Changing a nanobody at its interface with a cytochrome P450

The starting design was a 120-residue nanobody modelled against a Sphingomonadaceae protein annotated as a cytochrome P450, possibly a single domain of it. All structures here were computed, and every effect on binding is a prediction rather than a measurement.

Target sequence: MTTLSAPIEHGAISVLGLILSSARRWREARDTGLAVQPHLFSELAFEGFDIMAPVLDSLMHLYEVVLRRPMRVGRGGGASQDEDLLLDLLTGTKQSRDSFGNTGAMGRTFETALLSTRIMLRKAFPIPAAY

Starting nanobody: EVQLVESGGGLVQAGGSLRLSCAASGFIFRYNVFTWYRQAPGKEREWVAAIKRDGSTNYADSVKGRFTISRDNSKNTVYLQMNSLKPEDTAVYYCNVAEEIVPDLSFDYWGQGTQVTVSS

Predicted complex (target, then binder):
């Protein structure tokens, strides 16, 4: 028997899943006239991740600027194409200029928002020890 | 909520085979790296094998040629095929998933483990 036979990390929140949940709450606030950051804060504060509310607000705003329309969100566990694209951009699986063509000033600003989000994720969610 | 459930462990004679499964849920399967670790009694947890989102695999030297890691994205499941088992393979085997944002930023989640016992 080892000290590592104890239960391990059941119930942990998916970071990428939390980003999608936050995007959906962001869209809901916009659709219903609620104040965006307080609406995000209420969900994020439960896990102590409220520092991400302004970061995700900025990211989502700029994403809709480059989309040139409101983001289309999915339901439950099924991601929409816009949600899949957002995660592909955040993870670097796709590049912003390949997805939106001309990278003009707004495209560069959106790329900065992606970078800022990654930086703040590192601060909000401690980097786990590698095995 | 992220859940990883290992199964397929058990008692097997040396030279035998087992196939471990790790059923995964609560995260976005295509943005992750799966790793099997093992821990024998009184020893530190040991890295065994990994499979990345691009399908590339790596193995610890002690298991190369005997173990094969694979993934089935349609079933959200990762497997470890263990052949030519030796008594020194006896351990609790743990499934780990890391959600990789970029190579130097990932978030790890662990399963409960499954016991593998190889009798001589």
């Amino acid at each position: 028997m080892t000290t590592l036979s104890a239960p391990i990390e059941h119930g942990a929140i998916s970071v990428l899943g939390l980003i999608l949940s936050s995007a959906r709450r962001w869209r809901e606030a916009r659709d219903t006239g609620l104040a965006v950051q307080p609406h995000l804060f209420s969900e994020l504060a439960f896990e102590g991740f409220d520092i991400m509310a302004p970061v995700l607000d900025s990211l989502m705003h700029l994403y809709e600027v480059v989309l040139r329309r409101p983001m289309r969100v999915g339901r439950g566990g099924g991601a929409s194409q816009d949600e899949d694209l957002l995660l592909d951009l955040l993870t670097g699986t796709k590049q912003s200029r390949d997805s939106f063509g001309n990278t003009g000033a707004m495209g560069r600003t959106f790329e900065t928002a992606l970078l800022s989000t990654r930086i703040m994720l590192r601060k909000a969610f401690p980097i786990p020890a590698a095995y | 909520e992220v859940q990883l459930v290992e199964s397929g462990g058990g008692l097997v004679q040396a030279g035998g085979s087992l196939r471990l499964s790790c059923a995964a849920s609560g995260f976005i399967f295509r943005y992750n790296v799966f790793t099997w670790y093992r821990q024998a009694p009184g020893k530190e947890r040991e890295w065994v094998a990994a499979i990345k989102r691009d399908g590339s695999t790596n193995y610890a030297d002690s298991v190369k040629g005997r173990f094969t890691i694979s993934r089935d994205n349609s079933k959200n499941t990762v497997y470890l095929q263990m052949n030519s088992l030796k008594p020194e393979d006896t351990a609790v085997y743990y499934c780990n998933v890391a959600e990789e944002i970029v190579p130097d930023l990932s978030f790890d989640y662990w399963g409960q483990g499954t016991q593998v016992t190889v009798s001589s």

Residues are numbered sequentially along each chain, not by an antibody scheme. The nanobody's first binding loop, CDR1, placed I28, R30 and Y31 against helical target residues, including L16, D84 and D88. Its third loop, CDR3, reached from target A12 through L16 across to R118, R122 and F125, while framework residue V2 paired with the backbone of target A12. Each variant was made from the best design so far, called the parent sequence, and every change was in the nanobody.

The first variant combined Y31F and E100P. Y31 had rested against target L16, L87, D88 and T91 and hydrogen-bonded to D88, while CDR3 residue E100 only grazed T91. Once these changes were introduced, the predicted interaction weakened, and the starting design remained the parent. No reliable pose emerged. Proline restricts the backbone and may have distorted CDR3, but this pair could not separate the two effects.

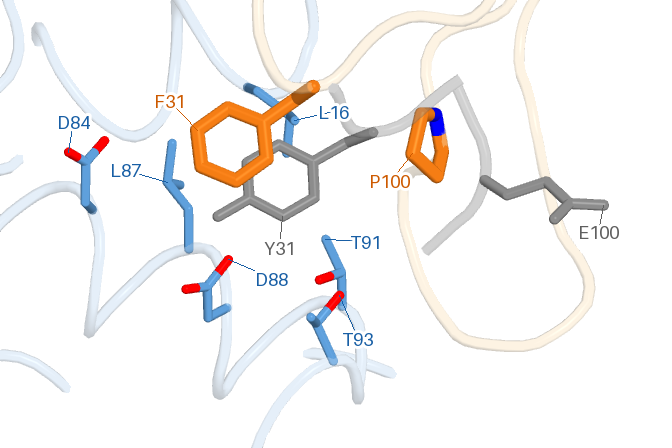
Y31F and E100P near target L16, D88 and T91, with old side chains in gray, new ones in orange and target residues in blue. These views use one predicted model apiece and draw its polar contacts as dashes; only those that persist from model to model count as bonds in the text.

Next came R53A and Y109L. R53, in CDR2, had brushed target T93, and Y109, in CDR3, had lain against A12 and I13 and hydrogen-bonded to the backbone of I13 and V15. Relative to the parent sequence, the pair made a poorer predicted binder and was dropped. Its placement was uncertain. Leucine lacks tyrosine's ring and hydroxyl, a plausible cost, although R53A may have contributed.

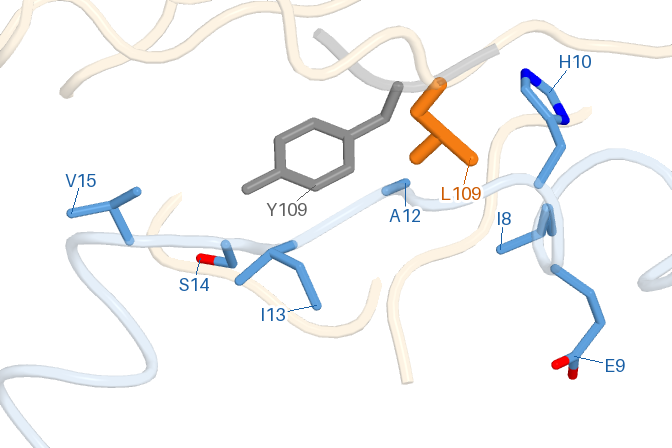
Y109L beside target A12, I13 and V15.

F107V was tried alone, replacing a CDR3 ring that had pressed against target V15 and F125. The nanobody bearing it far outperformed the parent sequence in the prediction and became the new parent. V107 kept only the F125 contact, and Y109 left target A12, but V2, V102 and P103 gained packing on target I13, R122 and T91, respectively. The smaller side chain probably let the loop settle more closely against the target.

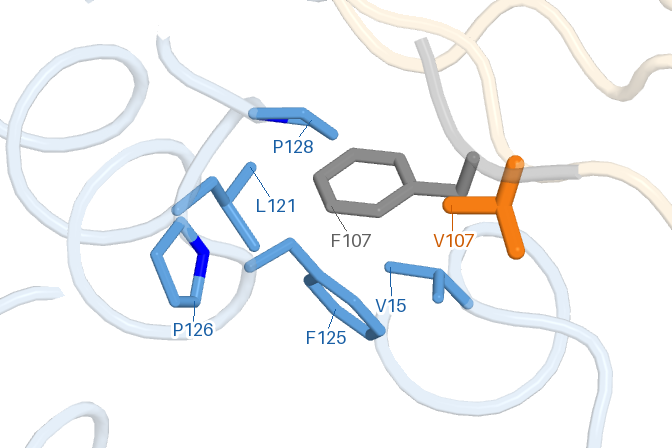
F107V near target V15, L121 and F125.

F27V, R30E and I101S followed together. F27 had skimmed target S14, R30 had formed salt bridges with D84 and D88, and I101 had sat against V15 and L16. This variant was predicted to bind far worse and was discarded. It could not be placed with confidence. Glutamate would face repulsion from the aspartates, and serine would cover the hydrophobic patch poorly, so either could have been responsible.

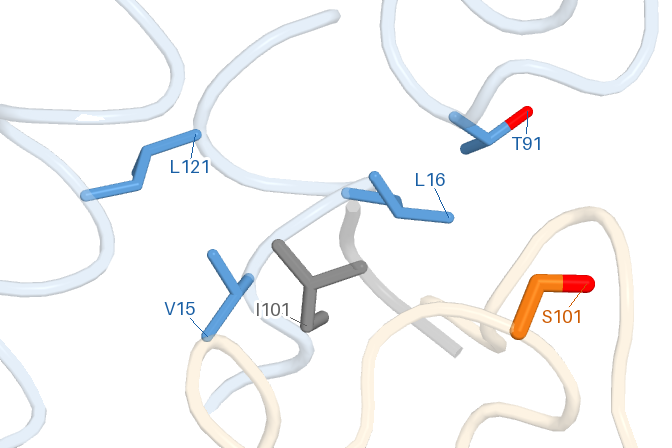
I101S near target V15 and L16, with the variant overlaid on the parent's pose.

Another variant paired E100D with I101W. E100 had lightly touched target L16 and T91, next to where I101 met V15 and L16. With both introduced, the modelled interaction weakened sharply, and the parent sequence was kept. No dependable pose was found. Tryptophan may have been too bulky here, though the shorter acid at 100 was not tested separately.

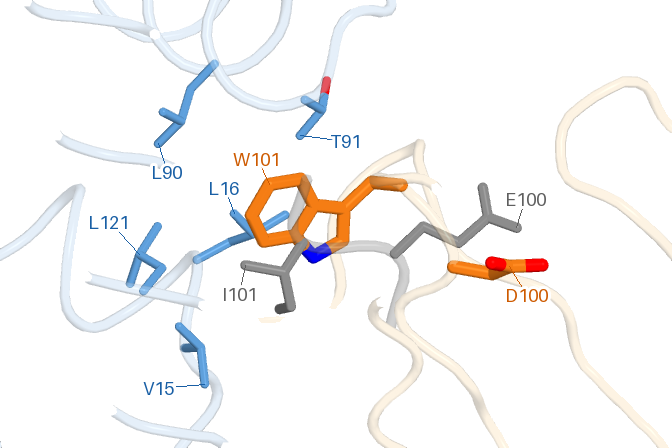
I101W and E100D near target V15, L16 and T91, overlaid on the parent's pose.

G26Y and P103Y placed tyrosines in CDR1 and CDR3. G26 had just reached target S14, while P103 lay against T91 and R118 and hydrogen-bonded through its backbone to R122. The changes made a far poorer predicted binder than the parent sequence and were not retained. The binding arrangement was unresolved. Glycine and proline both have unusual backbone preferences, so replacing them may have reshaped the loops.

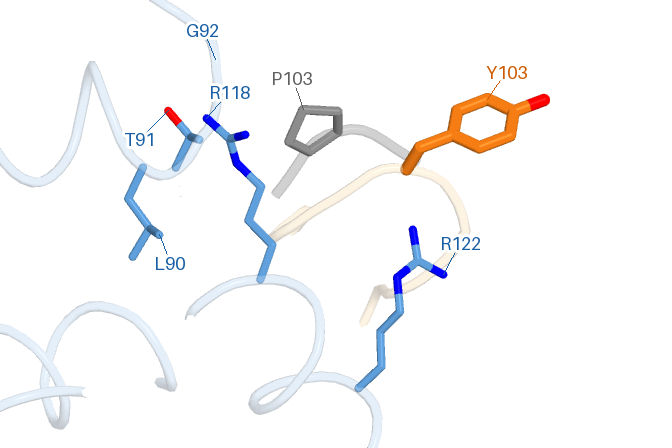
P103Y among target T91, R118 and R122.

R53L, E99Y and I101L were then combined. R53 had hydrogen-bonded to target T93, E99 to S14 and the V15 backbone, and I101 had contacted V15 and L16. The nanobody bearing them fell far short of the parent sequence in predicted binding and was set aside. It had no trustworthy pose. A carboxylate suits the exposed backbone NH groups at the start of a helix, and tyrosine probably could not fill that role, though no change was isolated.

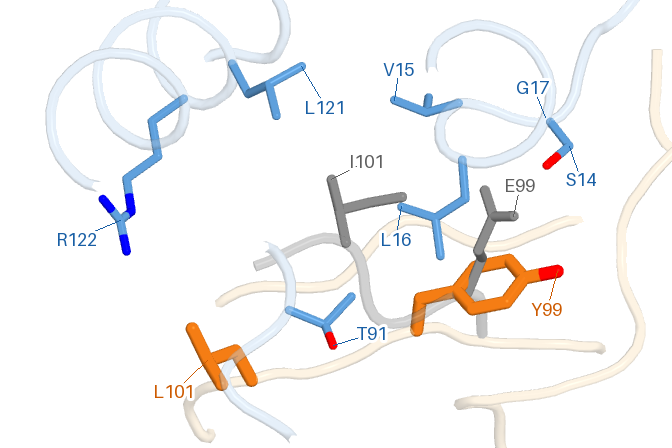
I101L and E99Y near target S14, V15 and L16, superimposed on the parent's pose.

The next variant carried Y31L, I101V and V107T. Y31 had covered target L16, L87 and T91 and hydrogen-bonded to D88, I101 had met V15 and L16, and V107 had touched F125. It was expected to bind far worse, so the parent sequence stood. The model gave no firm placement. Losing the ring at 31, or putting a hydroxyl beside target F125, could have spoiled the hydrophobic packing.

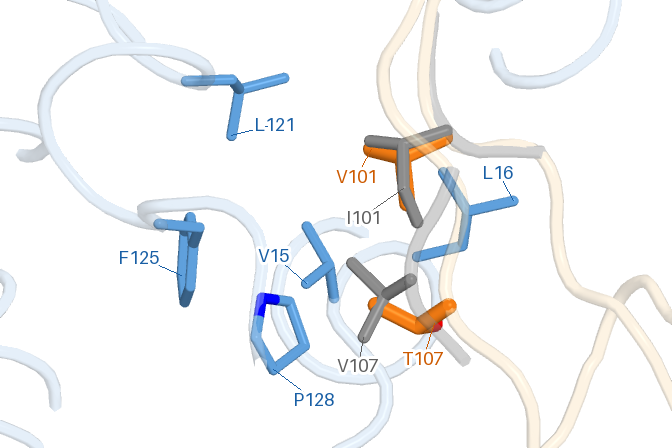
I101V and V107T near target V15, L16 and F125.

Y31F returned with K52G and V102T. Y31 still hydrogen-bonded to target D88, K52 in CDR2 had no consistent target contact, and V102 lay against L90, R118 and R122. Once these were introduced, the predicted interaction strengthened, and all three entered the parent sequence. F31 stayed on target L16, L87 and T91 without the hydrogen bonds, G52 made no lasting contact, and T102 touched only R118. P103 traded its bond to target R122 for packing on G92, and L105 reached L121. No single change could be credited, but the hydroxyl at 31 was evidently dispensable here, which cast suspicion on E100P in the first variant.

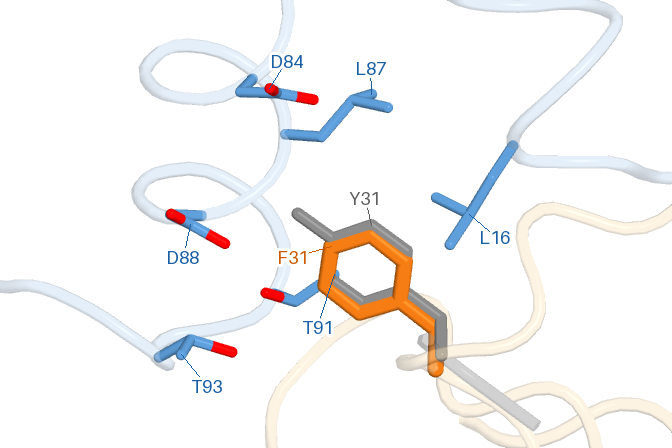
Y31F beside target L16, L87, D88 and T91.

F31Y, T102L and V107I came next. F31 had rested on target L16, L87 and T91, T102 on R118, and V107 on F125. Relative to the parent sequence, they made a poorer predicted binder and were rejected. Y31 regained its bonds to target D88, L102 and D104 reached R122, and I107 added V15. However, P103 came away from target T91, G92 and R118. The larger side chains may have displaced the loop's tip, costing more than the added contacts returned.

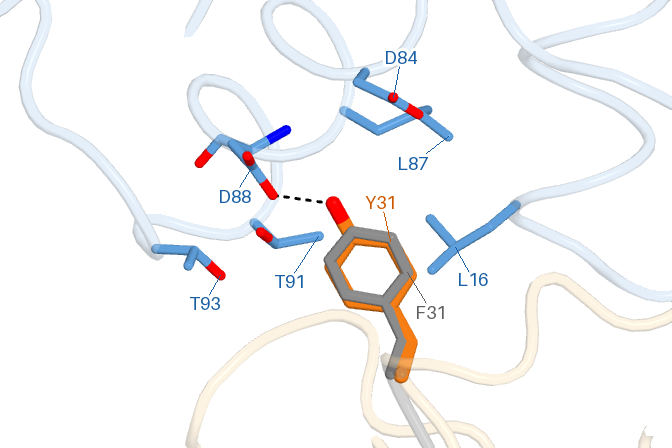
F31Y near target L87, D88 and T91.

R30N was paired with S106R. R30 had bridged to target D84 and D88, whereas S106 in CDR3 scarcely reached T3 and L4. The nanobody bearing both greatly underperformed the parent sequence in the prediction and went no further. N30 hydrogen-bonded to the backbone of target A79, and R106 lay against M1 and T3. R53 switched from target T93 to a salt bridge with D88, while I28 lost L16 and F31 lost T91. Removing the charge at 30 probably loosened CDR1, although S106R may have shared the blame.

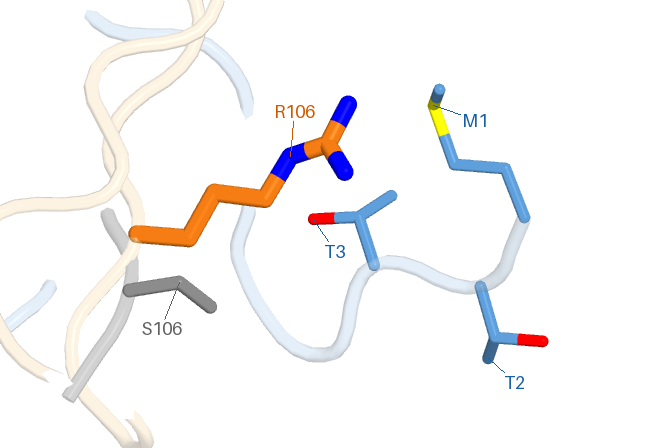
S106R beside target M1, T2 and T3.

I101V was then tested alone, shortening the side chain that met target V15 and L16. This variant was predicted to bind about equally well, and the parent sequence kept its isoleucine. V101 preserved both contacts, suggesting that the extra carbon mattered little and that Y31L or V107T accounted for the earlier loss in their company.

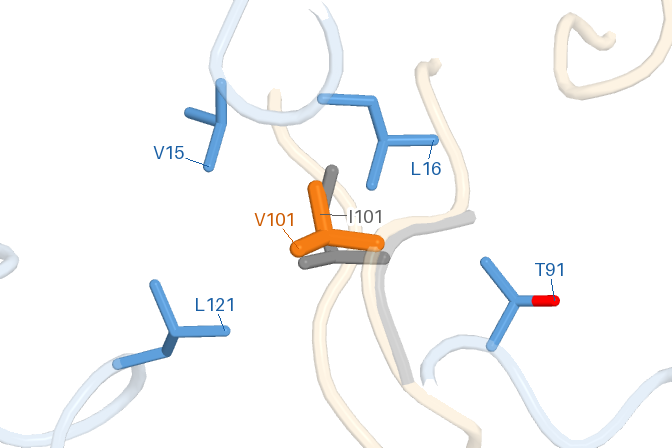
I101V next to target V15 and L16.

E99D, T102D and Y109D put aspartates along CDR3. E99 had hydrogen-bonded to target S14 and the backbone of V15 and L16, T102 had touched R118, and Y109 had bonded to the backbone of I13 and V15. Once they were introduced, the computed interaction weakened greatly, leaving the parent sequence unchanged. No convincing pose was obtained. Aspartate may have been too short at 99, and the added charges may have been costly to bury.

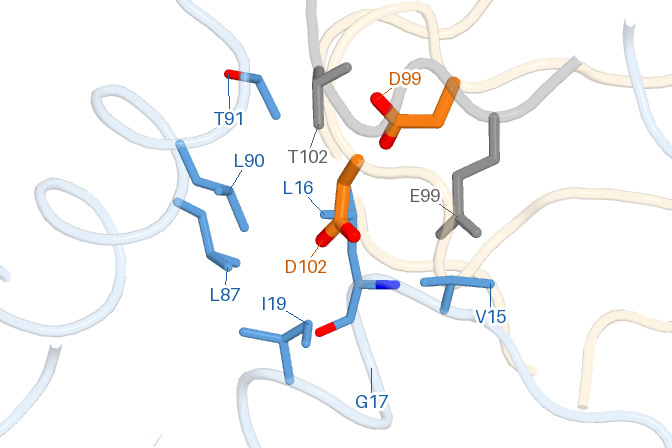
E99D and T102D near target V15, L16 and T91, overlaid on the parent's pose.

A98I was combined with I101V. A98, at the base of CDR3, had no persistent target contact, while I101 touched target V15 and L16. The pair made a better predicted binder than the parent sequence and was carried forward. I98 likewise stayed off the target, and V101 kept only V15. Because I101V alone had been neutral, the gain pointed to A98I. The contacts did not explain it, though isoleucine may have braced the loop from within.

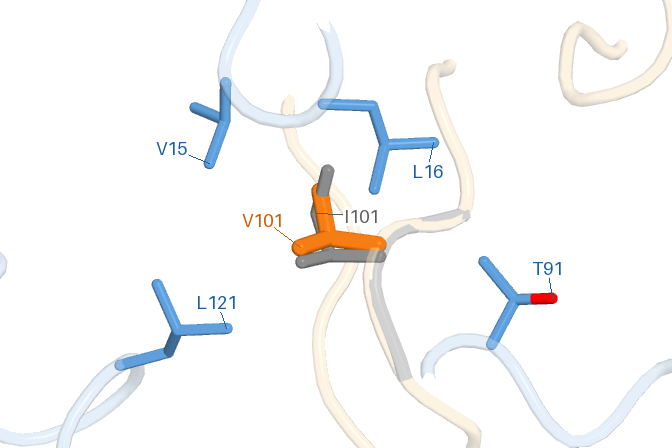
I101V near target V15, L16 and T91.

I28V and F31V trimmed CDR1, where I28 had touched target L16 and F31 had covered L16, L87 and T91. The nanobody bearing them performed far below the parent sequence in the prediction and was not kept. V28 still met target L16, but V31 lost steady contact, the pose shifted, and R53 lost its bond to target T93. Valine was probably too short to replace the ring.

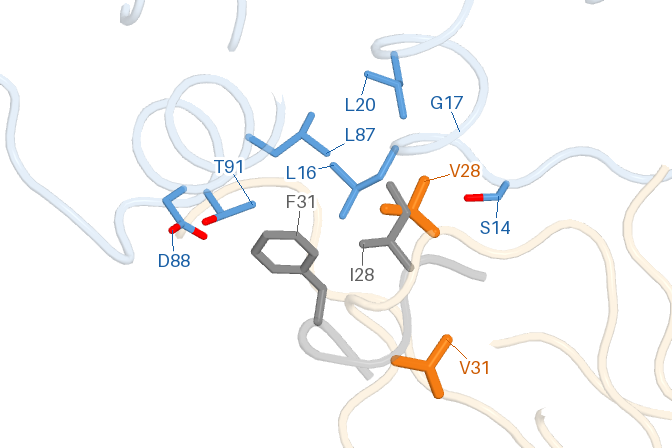
I28V and F31V near target L16, L87 and T91.

The best design overall carried Y31F, K52G, A98I, I101V, V102T and F107V. It had a confidently modelled interface and was predicted to bind far better than the starting nanobody.

Final nanobody: EVQLVESGGGLVQAGGSLRLSCAASGFIFRFNVFTWYRQAPGKEREWVAAIGRDGSTNYADSVKGRFTISRDNSKNTVYLQMNSLKPEDTAVYYCNVIEEVTPDLSVDYWGQGTQVTVSS

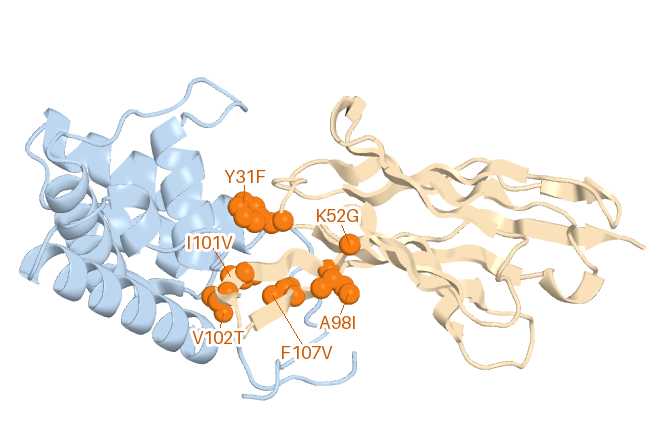
The final complex, with the target in pale blue, the nanobody in pale orange and side chains that differ from the start as orange spheres.

For this target, the predictions favor an aromatic ring at nanobody position 31 over target L16, L87 and T91, with arginine at 30 facing D84 and D88. They favor glutamate at 99 against target S14 through L16, supported by V2 and Y109 bonding to the target's backbone. CDR3 fared best with compact side chains: valine or isoleucine at 101, threonine at 102, proline at 103 and valine at 107 against target F125, with isoleucine behind the interface at 98.

The predictions argue against bulk at 107 and, less certainly because those changes came in groups, against bulk at 101 through 103, a small residue at 31, loss of the positive charge at 30 and extra acids in CDR3. A close fit appeared to matter more than additional contacts.